Biochemist: The target is a Bacillaceae toxin of the death-on-curing family, from a type II toxin-antitoxin system: MDEVKYITEHQIIFLNMHKIRLYSAKEQQGVKEEGLLSSAVNWPKQSAFGEEAYPSIEEKAAALFESLLKNHCFYNANIRTAFASLYMFLRQNGYRLVVNPKEAEDFWVKIVDPDQPEVSFSQIVTWIGEHINPIF

The starting design is a 69-residue minibinder: MKEEKKKFDEKKFAEEMAKLAGREISEEEIEEIEKGLKNFRKKYYPPEKYSSEDFAKFMKLVLEVSKFF

Structure prediction before any mutation:
Amino acid sequence: MDEVKYITEHQIIFLNMHKIRLYSAKEQQGVKEEGLLSSAVNWPKQSAFGEEAYPSIEEKAAALFESLLKNHCFYNANIRTAFASLYMFLRQNGYRLVVNPKEAEDFWVKIVDPDQPEVSFSQIVTWIGEHINPIF
Amino acid sequence: MKEEKKKFDEKKFAEEMAKLAGREISEEEIEEIEKGLKNFRKKYYPPEKYSSEDFAKFMKLVLEVSKFF
């Protein structure tokens, strides 16, 4: 039960497909950049010199979330897919993400808006840590 | 509380997802969702590797996520 449960590429693709089908039926479905999706899925697992690059659950979650937001892996629903994936990753590892919709929107807009000051990785980690509760 | 395990019902899940949609979902679209779930399950959760419980756990999380995002 201490093993990290990573979200898989096919789970993220499933989430993207269902978000488009349910909320945006006329938009093009599917993976636009398969290599960038693979990169996002594997990024939380990275290590160097025998050390994990992202040792905490919050850091792993942030790595996944930032990658999915910035890599633009899908034709549509990239933001919704990134949040759904973040939520599922956290839930599989014993945490519940607790945010209201406005607060979530304000945050992701800052991350993706080129006209805003860049949000650092550590700021994303902090935000996640402030918005999760453990599920025992 | 012990979790009660029932066989996963793709049709019932598709109906629950349709209730969460931000638009009208036709009965034909619900059937397409059900078909997609069955195809996804066959491809990625084959019974040789995964139990019915494994698939149900994933789909429970999908439903939960769908209530928020």

Where does it sit?

Structural biologist: On a mostly helical surface. Binder helices 2 and 3 meet the target stretch from H10 to Y23, which includes F14, R21 and L22, while helix 4 reaches target Y87, M88 and R91. All structures and binding effects here are computed, not measured.

Biochemist: The first design is L37I/F69N. Binder L37 rests on target F14, and the terminal F69 touches target F83, Y87, L97 and V99, with its backbone hydrogen-bonded to K19. What happens?

Structural biologist: Predicted binding is stronger, so this becomes the parent sequence. I37 still meets target F14, while N69 touches target Y23 and hydrogen-bonds to R80. Binder S66 also gains a hydrogen bond to target H18. A polar residue may suit the chain end, but this design cannot separate the two mutations.

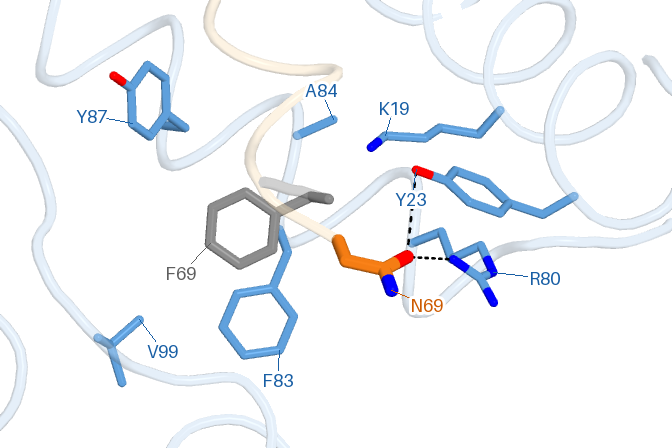
F69N, with the old side chain gray, the new one orange, and target residues including Y23, R80 and Y87 blue. Dashes in these pictures mark polar contacts in a single prediction; the text follows the consensus of the predictions, so the two can differ.

Biochemist: Binder E32, in helix 3, hydrogen-bonds through its backbone to target R21. What does E32D do?

Structural biologist: It is predicted to be tolerated, with no clear gain, so the parent sequence keeps glutamate. The shorter aspartate only grazes target R21. Retaining a negative charge near that arginine may be enough.

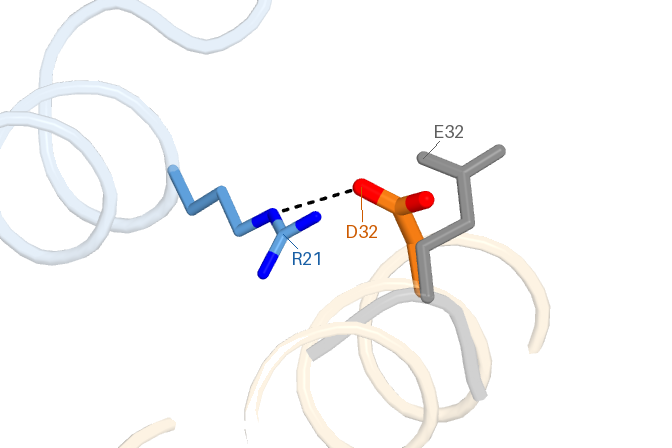
E32D beside target R21.

Biochemist: And M59P? That methionine in binder helix 4 lies against target F14.

Structural biologist: The design is predicted to bind more tightly, and M59P is carried forward. Proline still touches target F14, but the binder shifts: its F13 now meets target F14 and H18, and its A21 reaches target Y23, while hydrogen bonds to target Q11 and R21 are lost. Proline restricts the backbone, so the benefit may come from repositioning other residues.

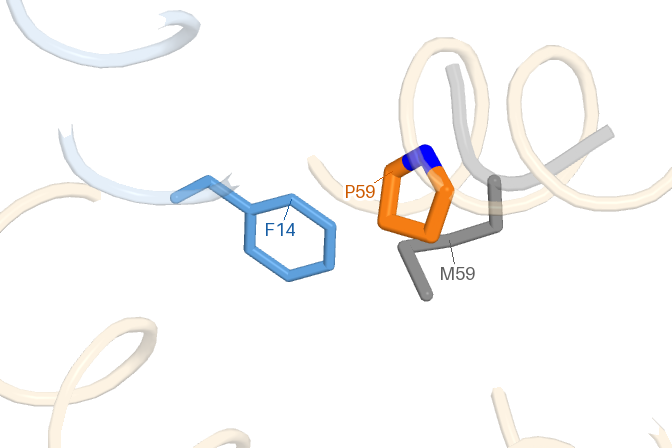
M59P beside target F14.

Biochemist: What about I37L/N69F on this parent sequence? Binder I37 touches target F14, and N69 now sits against target Y87.

Structural biologist: Predicted binding is weaker, so I37 and N69 stay. Leucine keeps target F14, and phenylalanine regains target K19, F83, Y87 and L97, but contacts with target R21, L22 and Y23 are lost elsewhere. Those losses may outweigh the hydrophobic contact at the terminus.

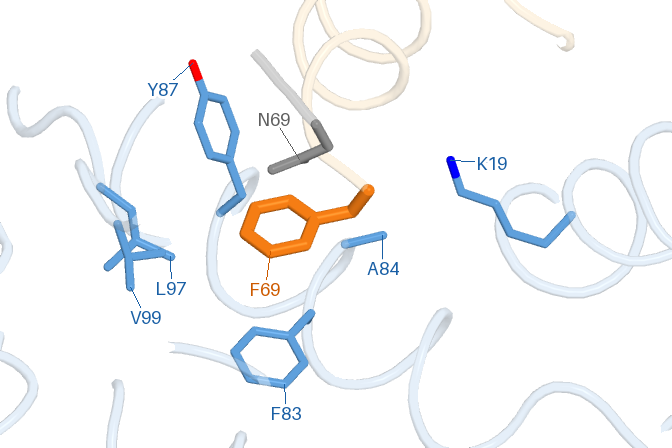
N69F near target F83, Y87 and L97, with the old binder laid onto the new pose.

Biochemist: Binder I33, in helix 3, nestles against target R21 and L22. How does I33Q fare?

Structural biologist: It is expected to be a weaker binder and is set aside. Glutamine stays by target R21 and hydrogen-bonds to H18, but lets go of L22. The new bond probably does not repay the lost nonpolar contact and the cost of taking an amide out of water.

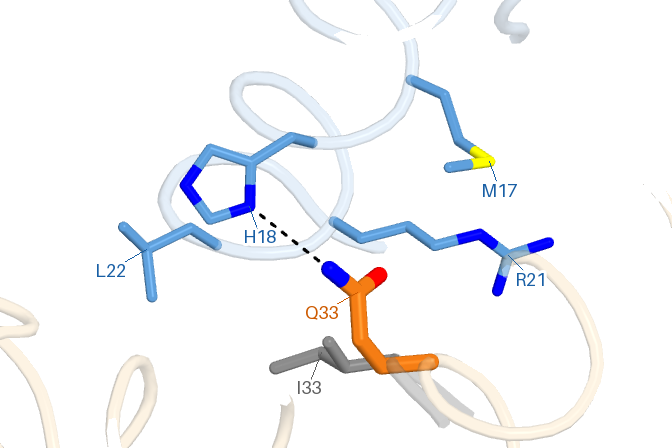
I33Q among target M17, H18, R21 and L22.

Biochemist: What of A21S? This alanine in binder helix 2 touches target L22 and Y23.

Structural biologist: The mutation is predicted to be advantageous and joins the parent sequence. Serine keeps both contacts, and binder R23 now leans on target Y23. The hydroxyl makes no evident hydrogen bond to the target, so the gain may be indirect, through the neighboring loop.

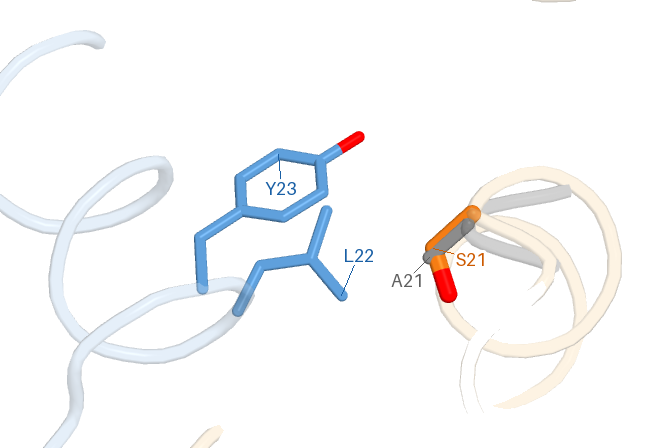
A21S beside target L22 and Y23.

Biochemist: Consider I37Y/F58I. Binder I37 meets target F14, while F58 in helix 4 lies among target Q11, F14, L15 and M88.

Structural biologist: That design is predicted to bind more weakly, and neither mutation is kept. Tyrosine touches target F14, M17 and H18, hydrogen-bonding to the histidine. I58 contacts target H10, Q11 and F14 but loses L15 and M88, and binder V62 and V65 also leave target M88. Loosening helix 4 is a plausible cause, although the bulky tyrosine could contribute.

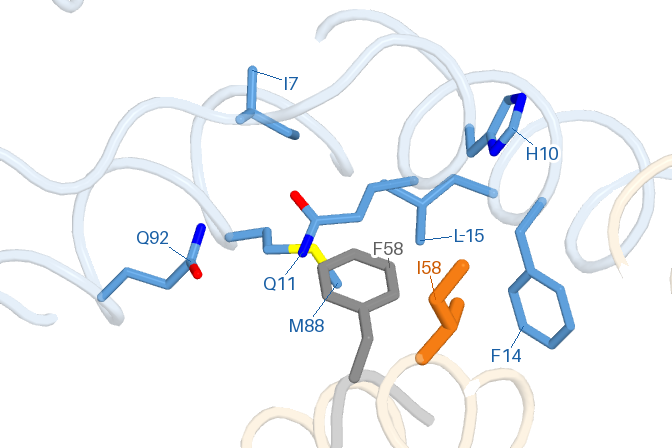
F58I with target residues including Q11, F14, L15 and M88.

Biochemist: The binder's M17, in helix 2, currently rests against target H18. What follows from M17T?

Structural biologist: It is expected to be a stronger binder and becomes the parent sequence. Threonine keeps the contact with target H18 and adds a hydrogen bond to it. Binder I25 also reaches target L22, and binder I37 reaches target M17. A short side chain with a hydroxyl seems well matched to the histidine, whose ring nitrogens can donate or accept hydrogen bonds.

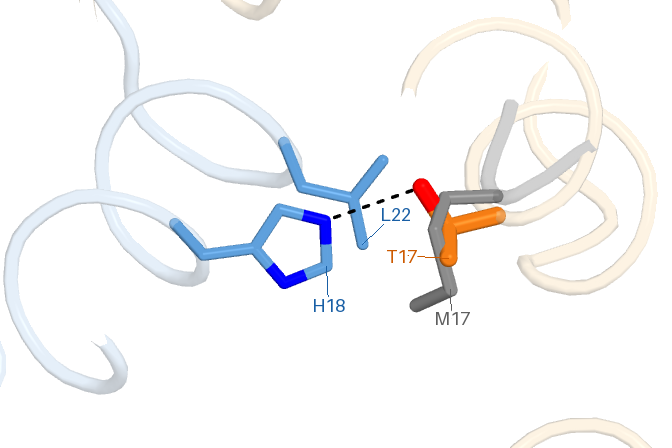
Binder mutation M17T beside target H18 and L22.

Biochemist: So binder I37 now touches target F14 and M17. What does I37L do alone?

Structural biologist: Predicted binding is weaker, and isoleucine stays. Leucine holds target F14 but not M17, and the binder resettles, gaining some contacts and losing others around target R21, L22 and Y23. Since the two residues are isomers, the preference probably reflects shape, with isoleucine branching closer to the backbone.

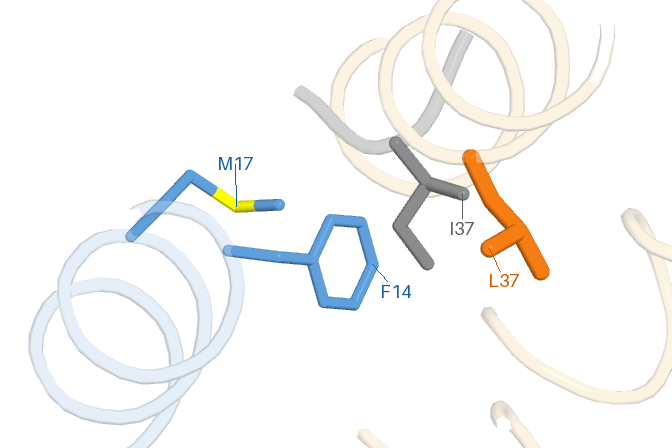
I37L beside target F14 and M17.

Biochemist: How about F58M/F68W? Binder F58 contacts target Q11, F14, L15 and M88, and F68 lies along target R96.

Structural biologist: The pair is predicted to be damaging and is dropped. Methionine retains only target Q11 and F14, while tryptophan spreads over target R91, R96 and I135. As with isoleucine, position 58 loses target L15 and M88, which suggests that the phenyl ring bridges this patch, though neither replacement appears on its own.

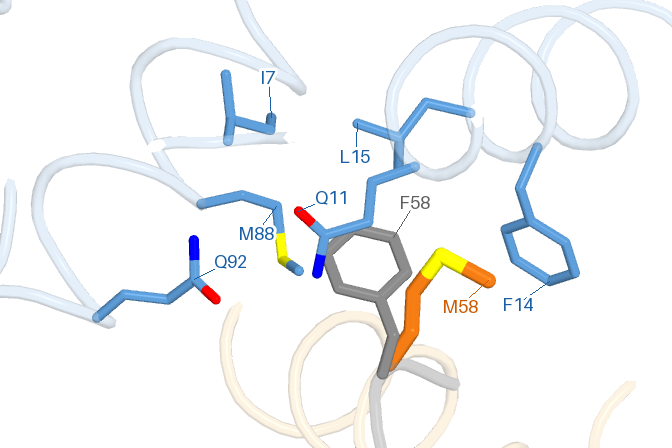
F58M with target residues including Q11, F14, L15 and M88.

Biochemist: Binder E32 now has a salt bridge to target R21 as well as its backbone hydrogen bond. What happens with E32K?

Structural biologist: Predicted binding is much weaker, so the parent sequence stands. Lysine finds no lasting partner on the target. Because aspartate is tolerated with hardly any contact, repulsion from target R21 is a likelier explanation than lost contact alone.

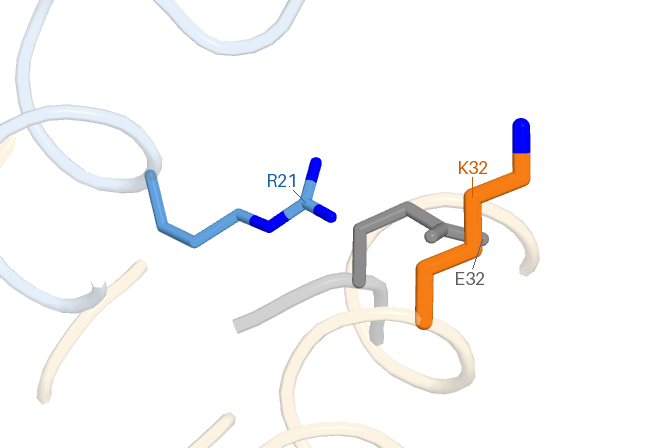
E32K with target R21.

Biochemist: And T17I, where the binder's threonine touches and hydrogen-bonds to target H18?

Structural biologist: It is predicted to bind far more weakly, and T17 stays. Isoleucine still touches target H18 but cannot form that bond. The binder moves, its F13 leaving target F14 and H18 and its S21 leaving target L22. Both side chains are beta-branched, so threonine's hydroxyl and smaller size probably help hold helix 2 in place.

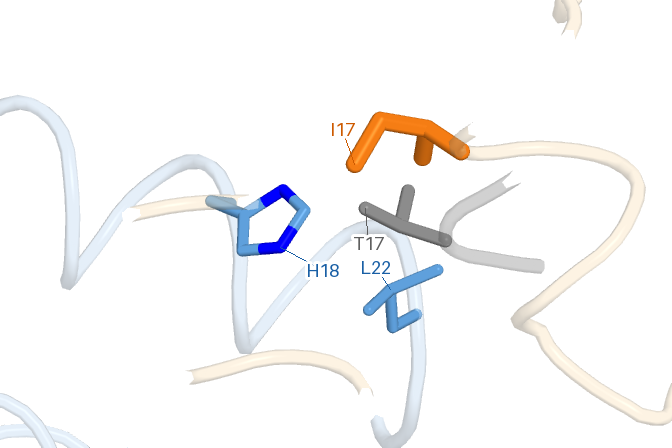
T17I with target H18 and L22.

Biochemist: Binder F13, also in helix 2, lies against target F14 and H18. What is the prediction for F13M?

Structural biologist: The mutation is predicted to be highly damaging and is not kept. Methionine reaches target F14 but not H18, and binder S21, R23 and I25 lose contacts around target L22 and Y23. A flexible hydrophobic chain apparently cannot replace a flat ring that meets both target rings.

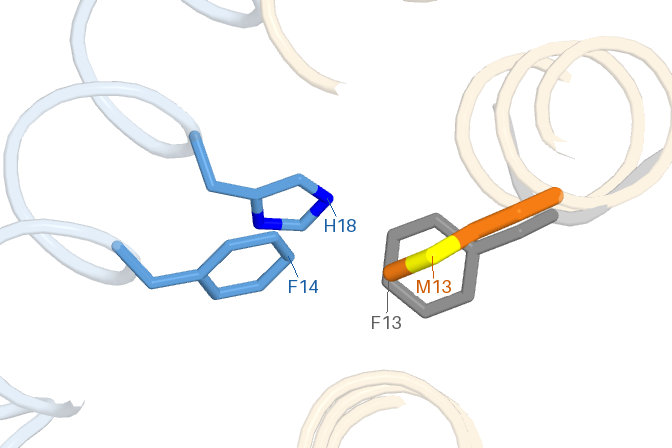
F13M with target F14 and H18.

Biochemist: What about I33E, replacing the binder isoleucine that touches target R21 and L22?

Structural biologist: This is expected to be a much weaker binder, so I33 remains. Like glutamine, glutamate hydrogen-bonds to target H18 and touches R21 while giving up L22. In addition, binder T17 loses its bond to target H18, and binder E32 loses its links to target R21. The added carboxylate may compete for partners that are already well served.

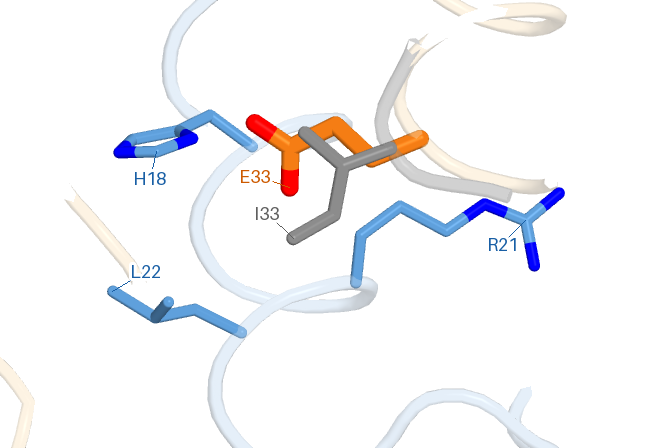
I33E among target H18, R21 and L22.

Biochemist: Returning to binder F13 and its contacts with target F14 and H18, how does F13A fare?

Structural biologist: Predicted binding is far weaker, and the parent sequence is unchanged. Alanine makes no consistent contact with the target, and binder R23, I25 and I37 lose contacts too. A methyl group is presumably too small to fill the space the ring occupies.

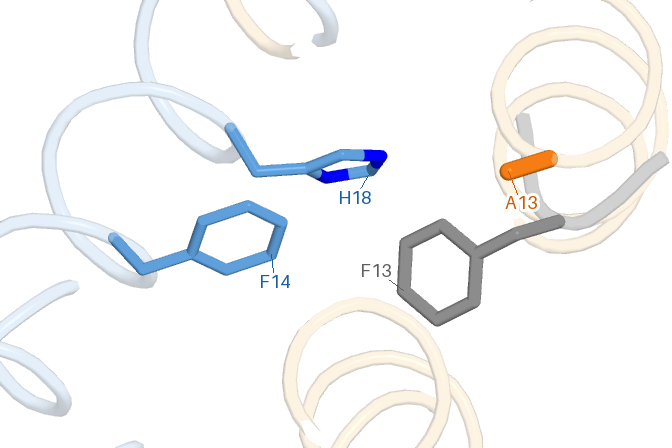
F13A with target F14 and H18.

Biochemist: Take I25L/E32Q. Binder I25, in a loop, touches target L22, and E32 has its salt bridge and backbone hydrogen bond to target R21.

Structural biologist: The design is predicted to bind more weakly and is set aside. Leucine keeps target L22, while glutamine rests against target R21 without either polar link. The binder also changes position, losing contacts with target I13, L15 and M17. Removing the negative charge is a reasonable suspect, but I25L may share the responsibility.

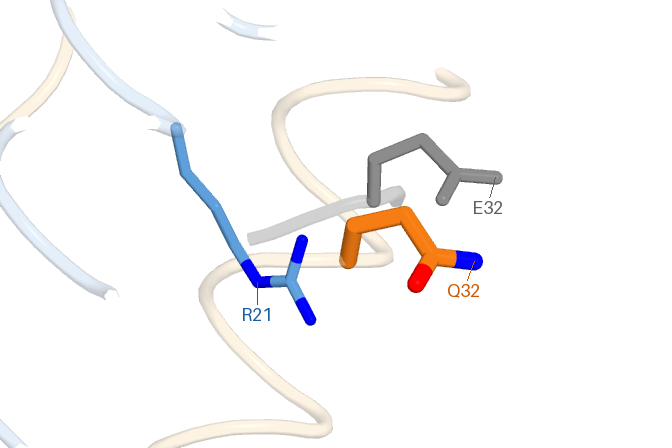
E32Q with target R21.

Biochemist: F13N puts an amide where the binder's ring meets target F14 and H18. What is the result?

Structural biologist: It is expected to be a far weaker binder, so F13 stays. Asparagine has no settled contact with the target, and binder T17 loses its hydrogen bond to target H18. Together with methionine and alanine, this points to a need for a large aromatic side chain here.

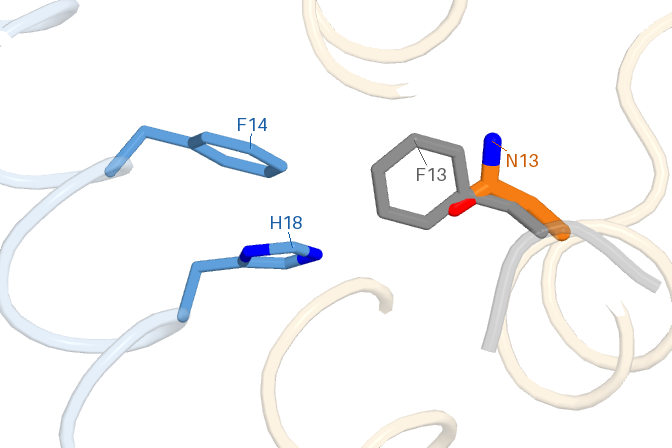
F13N with target F14 and H18.

Biochemist: Binder F68, at the end of helix 4, lies along target R96. What does F68E do?

Structural biologist: It is predicted to be severely damaging and is not adopted. Glutamate stays against target R96 and forms salt bridges with it and R91, while the distant binder I25 leaves target L22. These contacts do not explain so large a drop. Exposed salt bridges may simply be worth less here than a ring lying against arginine.

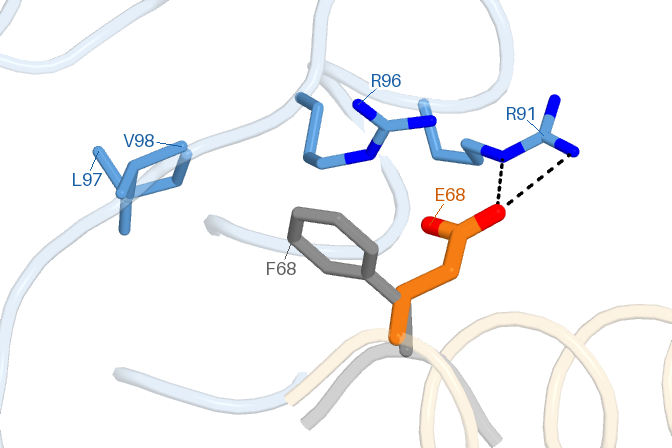
F68E near target R91, R96, L97 and V98.

Biochemist: And F68Y, at that same contact with target R96?

Structural biologist: Predicted binding is essentially unchanged, and the parent sequence keeps F68. Tyrosine also lies along target R96, which suggests that the ring matters and the hydroxyl adds little.

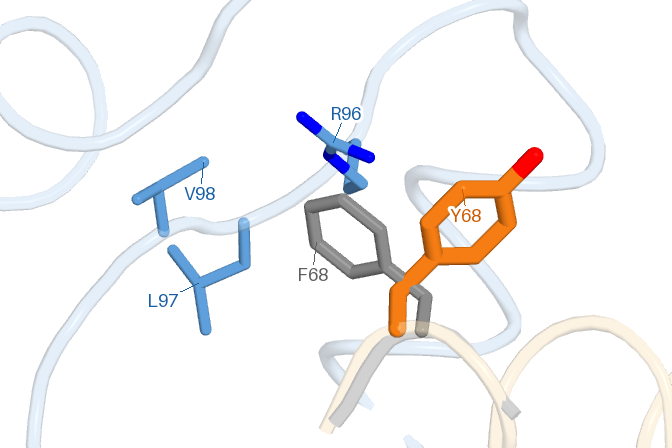
F68Y near target R96, L97 and V98.

Biochemist: Which design comes out best overall?

Structural biologist: The one carrying M17T/A21S/L37I/M59P/F69N. It is predicted to bind far more tightly than the starting design, and its interface is modelled with confidence. Its sequence is: MKEEKKKFDEKKFAEETAKLSGREISEEEIEEIEKGIKNFRKKYYPPEKYSSEDFAKFPKLVLEVSKFN

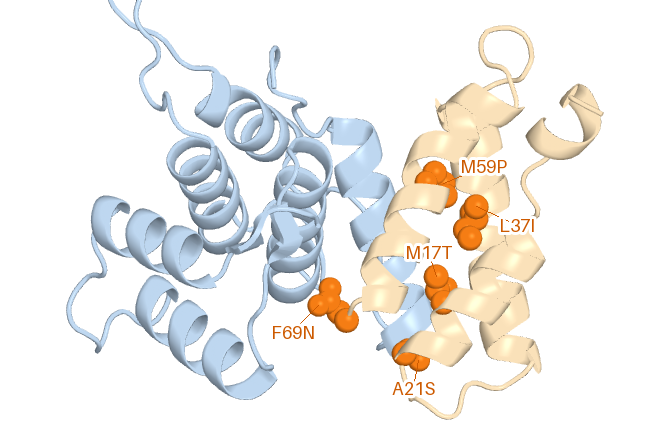
The whole final complex, with the target pale blue, the binder pale orange, and side chains that differ from the start as orange spheres.

Biochemist: What does this target want from a binder, then?

Structural biologist: The predictions favor a closely fitted hydrophobic surface around target F14, with a few well-placed polar groups. On binder helix 2, that means phenylalanine at 13 to span target F14 and H18, threonine at 17 to hydrogen-bond to that histidine, and serine at 21 beside target L22 and Y23. On helix 3, they favor an acidic residue at 32 near target R21, isoleucine at 33 against target R21 and L22, and isoleucine at 37 against target F14 and M17.

On helix 4, they favor proline at 59 and phenylalanine or tyrosine at 68. Support for binder F58 and the terminal N69 comes only from paired mutations. Binder F40, Y44, L61, V62, E64 and V65 also line the interface, but their preferences are untested.

The predictions argue against shrinking or removing the ring at 13, a purely hydrophobic residue at 17, a positive charge at 32, a polar residue at 33, leucine at 37 and glutamate at 68. A new polar bond looks useful when it preserves the surrounding fit, as at 17, and costly when it replaces a well-seated nonpolar side chain and unsettles other contacts, as at 33 and 68.